# Nanobody recognition of a loop and helix surface on an acyltransferase

The surface covered by this nanobody is a patch of loops and adjoining helix residues on the phospholipid/glycerol acyltransferase of Dictyoglomus. It combines glycine and proline with the long, charged side chains of lysine and glutamate. All structures and binding outcomes described here are computed from modelled interfaces, and none is measured.

Target sequence: MKRRKYSTKFQFFVYKSIAGVIKVLLKRIYKLEINGLENVPLEGPVIIAPNHRSSLDVLAIAVSLPRPIKALGKVERFKYPLLGRFAQYLGGIPVERGHADLSAVKGGIEVLKRGEILLIFPEGTRLRLEKKDIKPKRGIGYFAAKMKVPVVPTAIIGADCIWPPEKKLPALKGRIKVIFLQPVYYEGEPDRIKEEEFTNKIMSQIEEVLRRESLNHEAN

Starting nanobody sequence: EVQLVESGGGLVQPGGSLRLSCAASGFNISKYYMSWVRQAPGKGLEWIGTINLYGYPFYNPSLKSLVTISRDNSKNTLYLQMNSLRAEDTATYYCAASPFAVSPRTIKGAYYWGQGTTVTVSS

The two are predicted to dock like this:
């Protein structure tokens, strides 16, 4: 009699094991530094909203968190089988180019309904819910307004120097820093203008940290 | 006037089960994250779980196998089913409401709180 090969607890164990190995590699090779982890809730739904400038961004965030993530709008393809399989296990929610993919939007809502972490890159995600061309800045505001979940702005520093998206291979040297900022909530009724302003607020907070850390990084 | 009124507490024997109710008035629970929290005598608050705007619950991992949170929006009532009760489950049980998702660290800041109902687990 055959049992189910995988349970939720088994899948979670496998995920944590792989993430742990990658975390050690990033700490040893790239001196991974993680700040502000206390700003990410231990339980319940949350949106992680990072800058996106590197092929390493999802990996760096995933290994920094004690909870699994699901990414929205990430269609990054890794040429290496292990990285590709790990990205697949992160449960990314693809956003197809061209016409809107209602299953991707529904998938993101279901992640948050289940009390899980949804990762949204504010610069690169376009949603076409209800035949609207939801621009990247408005995408985070849409989910925050609809689900009333905290949004944690996140700055990733140094990953773009190691593995910019146009390169096939990462550099052998570099430093990565991941900073989770204080959670932000969307207040009030859903509104297109207010959702865009919310997204701009998130992006501005990230950009301010990136500017400050760029000066510190350069001095070192 | 917003009110949350818990009921269904009382004395129960170890290994027993109990269902608590929280009747809400003055607001619509379907628009709120609804939570159960307990406080054992001489202890701090312990978050039990929260049910989201769409009826999906998430729980304190240490209690997940012992409790079930549900709601009936037509009765504007939140429920807590507890099974296999032990002496350490003796506590005052509160319901709480927040328009935003809460976590164990943020539950103290919930907008509305009930007065609590006492559950005693004893032989």
């Amino acid at each position: 009699m055959k049992r189910r090969k995988y349970s939720t607890k088994f899948q979670f164990f496998v995920y944590k094991s792989i993430a742990g190995v990658i975390k050690v590699l990033l700490k040893r090779i790239y001196k991974l530094e993680i700040n502000g982890l206390e700003n990410v809730p231990l339980e319940g739904p949350v949106i992680i909203a990072p800058n996106h400038r590197s092929s390493l961004d999802v990996l760096a965030i995933a290994v920094s968190l004690p909870r699994p993530i699901k990414a929205l709008g990430k269609v990054e393809r890794f040429k290496y089988p292990l990285l590709g399989r790990f990205a697949q296990y992160l449960g990314g929610i693809p956003v197809e180019r061209g016409h809107a993919d209602l299953s991707a939007v529904k998938g993101g809502i279901e992640v948050l309904k289940r009390g899980e972490i949804l990762l949204i890159f504010p610069e690169g995600t376009r949603l076409r819910l209800e035949k609207k061309d939801i621009k990247p800045k408005r995408g985070i505001g849409y989910f925050a307004a609809k689900m009333k979940v905290p949004v944690v702005p996140t700055a990733i520093i140094g990953a773009d120097c190691i593995w910019p998206p146009e390169k096939k291979l990462p550099a052998l040297k570099g430093r990565i820093k991941v900073i989770f900022l204080q959670p932000v909530y969307y207040e009030g009724e859903p509104d297109r203008i207010k959702e865009e302003e919310f997204t701009n607020k998130i992006m501005s907070q990230i950009e301010e940290v990136l500017r400050r850390e760029s000066l510190n990084h350069e001095a070192n | 006037e917003v009110q949350l009124v818990e009921s269904g507490g009382g004395l129960v024997q170890p290994g027993g089960s109990l269902r608590l109710s929280c009747a809400a008035s003055g607001f619509n629970i379907s628009k709120y994250y609804m939570s159960w929290v307990r406080q054992a005598p001489g202890k701090g608050l312990e978050w039990i779980g929260t049910i989201n705007l769409y009826g999906y619950p998430f729980y304190n991992p240490s209690l997940k196998s012992l409790v079930t949170i549900s709601r009936d929006n037509s009765k504007n009532t939140l429920y807590l089913q507890m099974n296999s009760l032990r002496a350490e489950d003796t506590a005052t049980y509160y319901c709480a409401a927040s328009p935003f998702a809460v976590s164990p660290r943020t539950i103290k800041g919930a907008y509305y709180w009930g007065q609590g109902t006492t559950v005693t687990v004893s032989s």

Residues are numbered sequentially along each chain, without an antibody numbering scheme. In the starting complex, the binder's second complementarity-determining region (CDR2) meets target G44, P45, K113 and M147, while Y33 in CDR1 hydrogen-bonds to the backbone of target M147. CDR3 spans target E38, P41, P45, K148, V149, Y185 and E187, and the binder's framework residues W47 and P61 rest against target E43. Each variant is compared with its parent, the best design up to that point.

## CDR2 at the glycine and proline loop

F58Y, in CDR2, is predicted to make the nanobody bind the target far better. The original phenylalanine lies against target G44 and P45, and the tyrosine keeps the same partners. Glycine leaves the backbone exposed and proline offers a nonpolar ring, so together they suit an aromatic face. The added hydroxyl may complement the polar groups nearby, although no new hydrogen bond appears to explain the gain. The edit is carried forward.

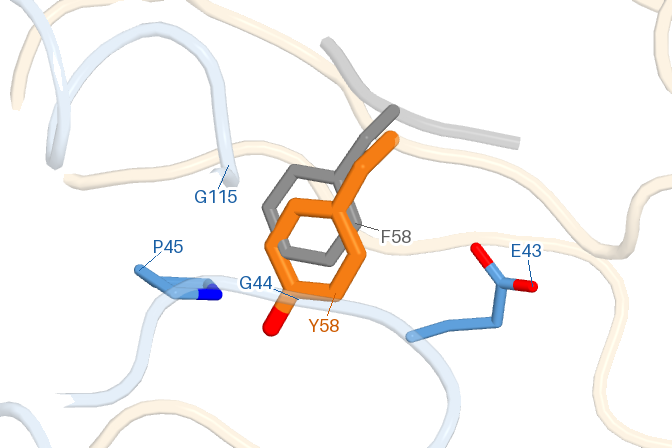
F58Y is shown beside target E43, G44, P45 and G115, with the old side chain in gray, the new one in orange and target residues in blue. Throughout, dashed lines are the polar contacts of just the one model drawn; the text follows the consensus of the predictions, so the two can differ.

## CDR3 along the target's E38 to E43 segment

The R105N variant shows better predicted binding. The binder's arginine hydrogen-bonds to the backbone of target E38, whereas the shorter asparagine only grazes target E38, P41 and L42. Elsewhere, binder L53 comes to rest against target K148, and binder P104 against target L42. Removing a long, flexible side chain may let the interface settle in a way that outweighs the lost bond. The parent now carries F58Y+R105N.

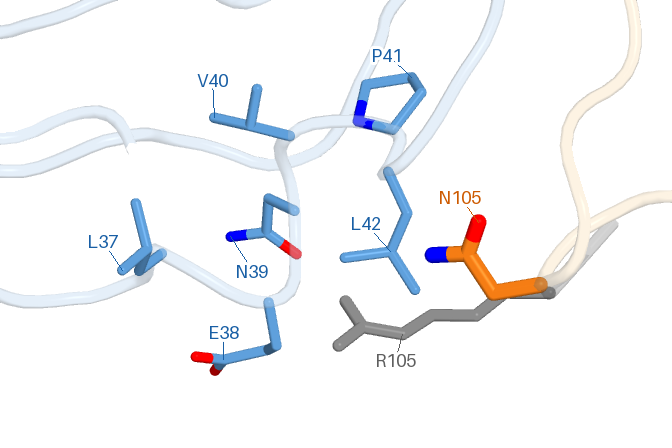
R105N is shown along the target segment from L37 to L42.

As a result of S103R, a great deal of predicted affinity is lost. The binder's serine sits against target P41, and arginine retains that contact while adding a hydrogen bond to the backbone of target N39. Its neighbour P104, however, loses contact with target L42. The bulky side chain plausibly disturbs how CDR3 lies on the target, at a cost that the new bond cannot repay. Serine is retained.

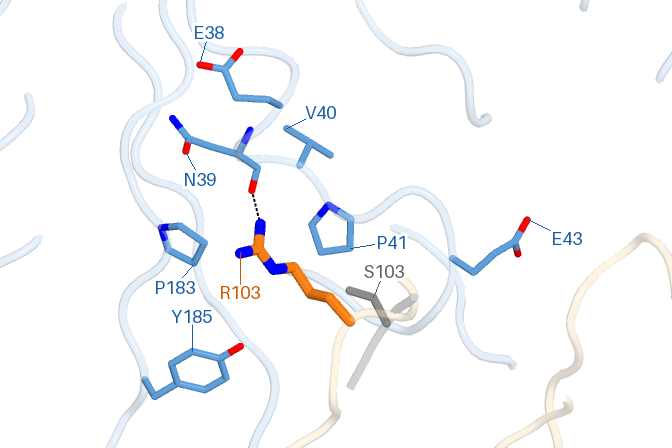
S103R is shown with nearby target residues, including N39, P41, E43 and Y185.

## The CDRs around target P45, K113 and M147

Y33V, in CDR1, makes the nanobody bind far worse in the model. Tyrosine reaches the backbone of target M147 with a hydrogen bond, while valine has no polar tip and scarcely reaches target K148. Binder P104 also loses its packing against target L42 and E43, although binder Y58 gains contact with that glutamate. The length and hydroxyl of tyrosine appear to help seat the binder, and the edit is dropped.

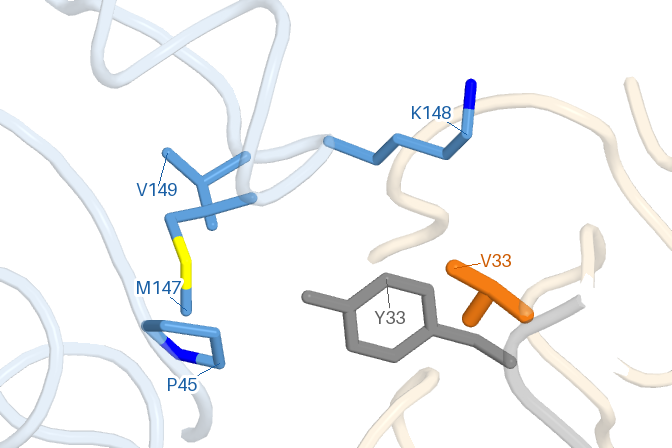
Y33V is shown facing target P45, M147, K148 and V149.

The A101Y variant shows much poorer computed binding. In the parent, this CDR3 alanine fits against target P45 and V149, and its backbone hydrogen-bonds to that of target K148. Tyrosine preserves the backbone bond, adds a bond to the backbone of target E43, and lies against target E43, G44, P45 and P150, leaving V149.

Other contacts shift as well. Binder Y58 acquires hydrogen bonds to the backbones of target L112 and K113 and meets target R114, while binder L53 and P104 separate from target K148 and L42, respectively. These changes suggest that the large ring forces a less favorable fit despite the added contacts, so alanine stays.

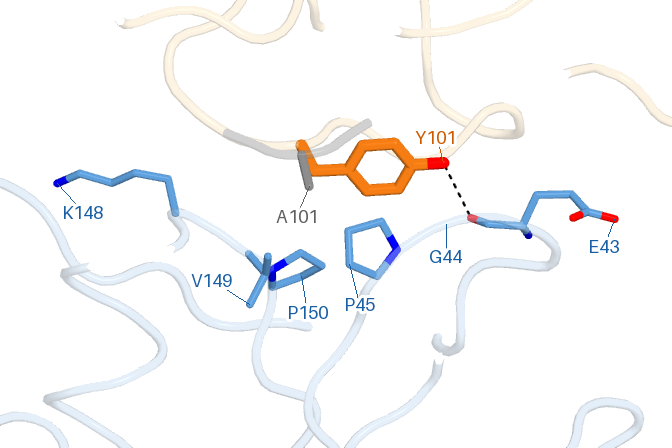
A101Y is shown between target residues E43 to P45 and K148 to P150.

With Y58R, predicted affinity for the target falls sharply. The parent's tyrosine covers target G44 and P45, but the arginine variant cannot be placed reliably, so its contacts are unknown. A flexible, charged chain is presumably a poor substitute for a ring on this surface. The parent is unchanged.

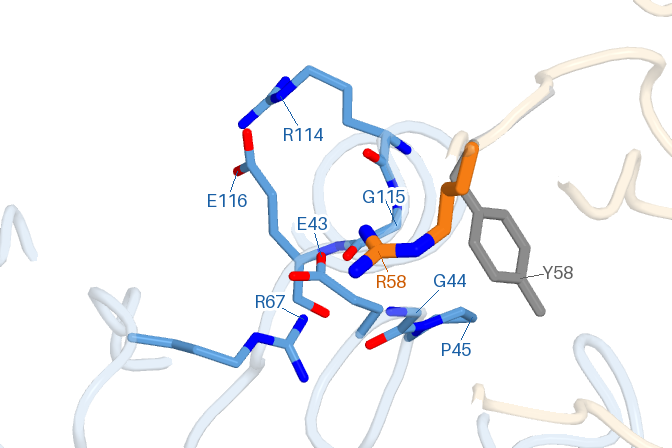
Y58R is laid onto the parent's pose near target G44, P45, R67, R114 and G115.

Y33D is expected to make the nanobody bind far worse. The modelled complex is again too uncertain for contacts to be read. Aspartate is much shorter than tyrosine and, when charged, cannot donate a side-chain hydrogen bond, so it is unlikely to reproduce the link to the backbone of target M147. Together with the valine result, this suggests a need for both reach and a donor, and tyrosine is kept.

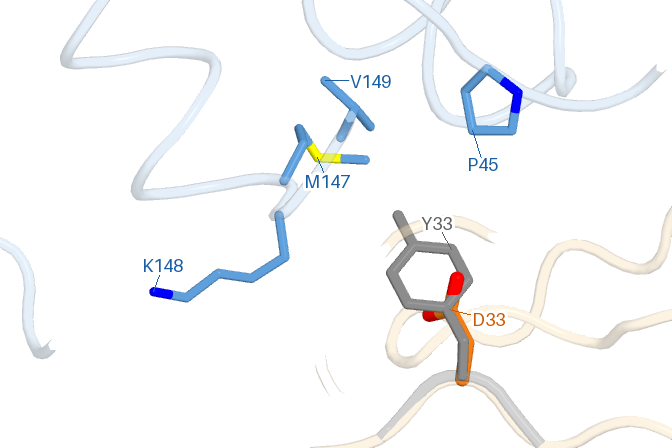
Y33D is superimposed on the parent's pose beside target P45, M147, K148 and V149.

The N52D variant shows essentially unchanged predicted binding. The CDR2 asparagine hydrogen-bonds to the backbone of target K113, whereas aspartate only brushes target K113 and M147. Meanwhile, binder S103 gains hydrogen bonds to the backbones of target L42 and E43. Either these offset the loss or the original bond contributes little. The edit is not adopted.

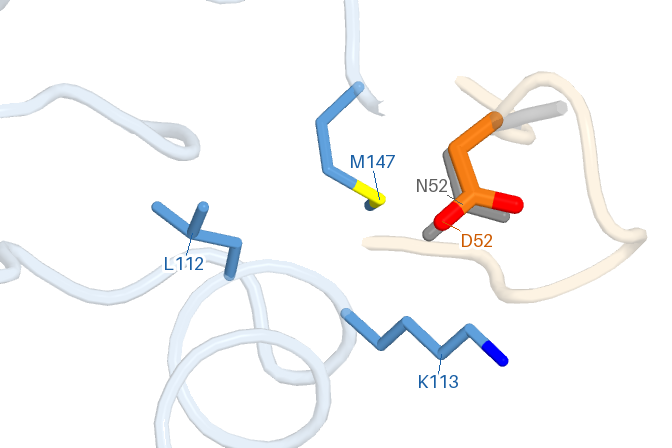
N52D is shown next to target L112, K113 and M147.

## The base of CDR3

As a result of Y111E, predicted affinity is gained. Neither tyrosine nor glutamate at this binder position makes a persistent contact with the target, and binder L53 loses its packing against target K148, so the contacts do not explain the improvement. An effect on loop conformation or overall charge is possible. The parent becomes F58Y+R105N+Y111E.

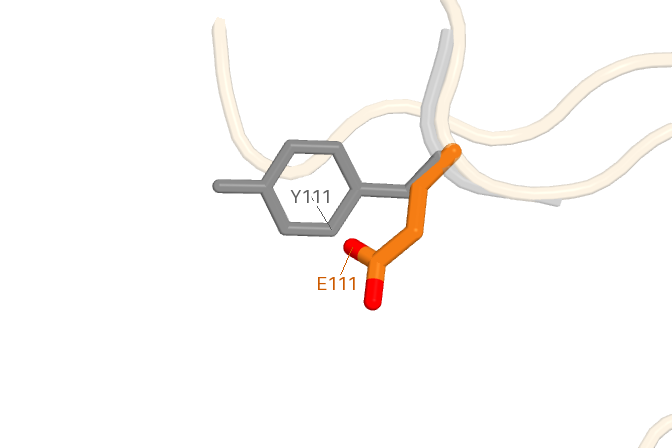
Y111E is shown on the binder, with no target residue close enough to be drawn.

## CDR2 and CDR3 across the target loops

Y58F, which restores the starting residue, is predicted to make the nanobody bind worse. Tyrosine in this parent lies against target G44, P45 and G115, and phenylalanine touches the same residues. The comparison again favors the hydroxyl, though the contacts still do not reveal why. Tyrosine remains in place.

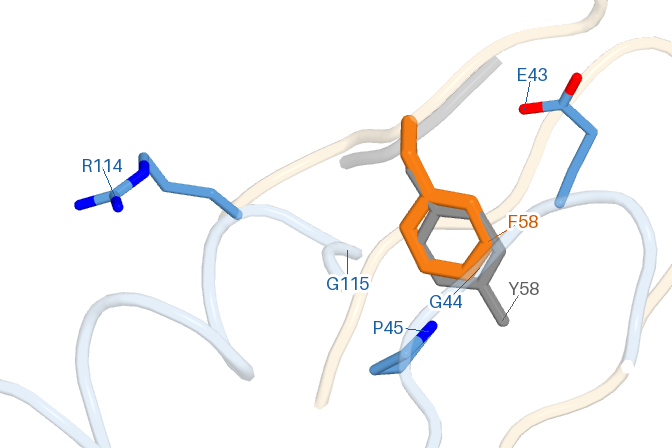
Y58F is shown against target E43, G44, P45, R114 and G115.

The P104K variant shows about the same computed binding as the parent. The CDR3 proline rests on target E43, and lysine makes only glancing contact with it despite their opposite charges. Binder S103 moves from target P41 to E43, packing against it and bonding to its backbone, while binder Y54 loses a hydrogen bond to the backbone of target K146. These exchanges may roughly cancel, and proline is kept.

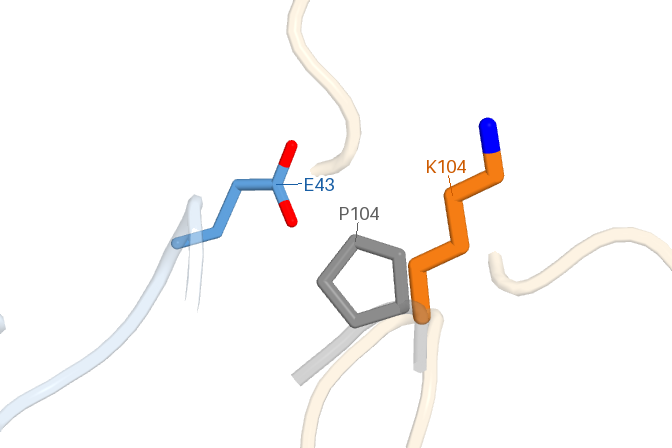
P104K is shown beside target E43.

As a result of S103P, affinity is lost in the model. Proline touches target P41 just as serine does. Binder L53 regains contact with target K148 and the backbone of binder A101 bonds to target Y185, but binder F100 loses its packing against target Y186. Proline restricts the backbone and removes serine's hydrogen-bond donors, so this result and that of arginine suggest a preference for a small, adaptable residue. The edit is set aside.

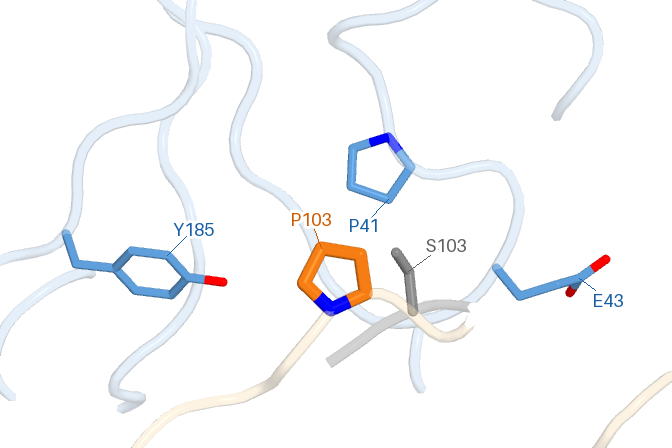
S103P is shown with target P41, E43 and Y185.

F100Y makes no appreciable difference to predicted binding. The CDR3 phenylalanine lies against target K148, Y185, Y186 and E187. Tyrosine gives up the contact with target E187, keeps the rest and hydrogen-bonds to the backbone of target Y186. The ring common to both residues probably supplies most of the interaction, and the parent keeps phenylalanine.

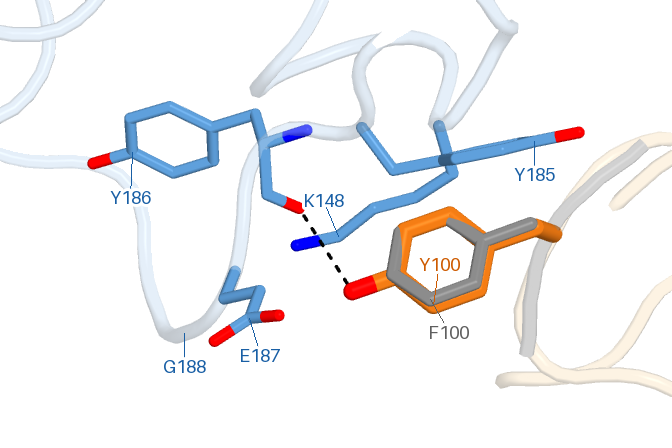
F100Y is shown near target K148 and the target segment from Y185 to G188.

The Y58L variant shows far poorer predicted binding. Leucine keeps the tyrosine's contact with target G115 but no longer covers target G44 and P45, and binder Y54 loses its bond to the backbone of target K146. Hydrophobicity alone therefore seems insufficient, and the edit is rejected. Across the residues tried here, the results are consistent with a need for a flat aromatic ring, preferably bearing a hydroxyl.

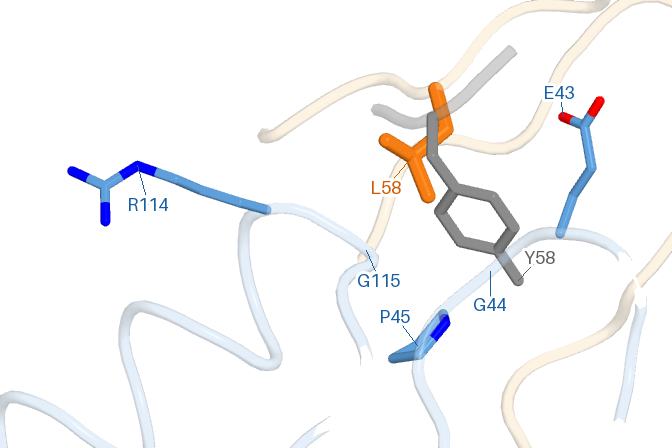
Y58L is shown alongside target E43, G44, P45, R114 and G115.

## The interface as a whole

The best design is F58Y+R105N+Y111E. It is predicted to bind far better than the starting nanobody, and its interface is modelled with confidence.

Final nanobody sequence: EVQLVESGGGLVQPGGSLRLSCAASGFNISKYYMSWVRQAPGKGLEWIGTINLYGYPYYNPSLKSLVTISRDNSKNTLYLQMNSLRAEDTATYYCAASPFAVSPNTIKGAEYWGQGTTVTVSS

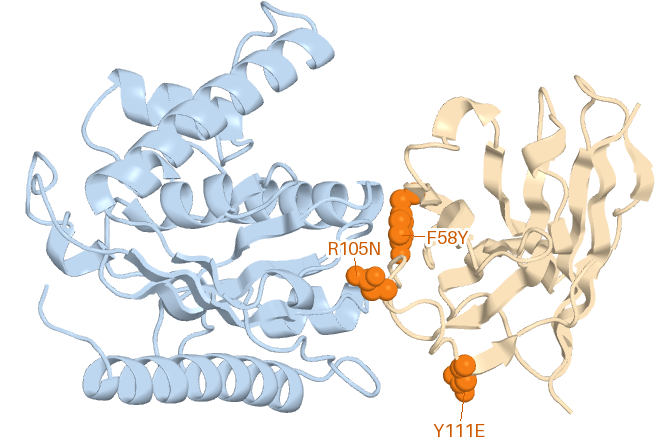
The whole final complex is shown with the target in pale blue, the binder in pale orange and the side chains changed by F58Y+R105N+Y111E as orange spheres.

The predictions favor a binder whose interface rests on Y58, Y33 and A101. Position 58 calls for tyrosine over target G44, P45 and G115, and position 33 for a tyrosine that reaches the backbone of target M147. Position 101 suits a small side chain, which fits against target P45 and V149 while its backbone pairs with target K148.

Around this core, the models accept either phenylalanine or tyrosine at binder position 100 and tolerate aspartate at 52 and lysine at 104. They prefer serine at 103, asparagine over arginine at 105, and glutamate over tyrosine at 111. The edits to avoid, on these predictions, are nonaromatic residues at 58, short side chains at 33, bulk at 101, and arginine or proline at 103, even where they add hydrogen bonds.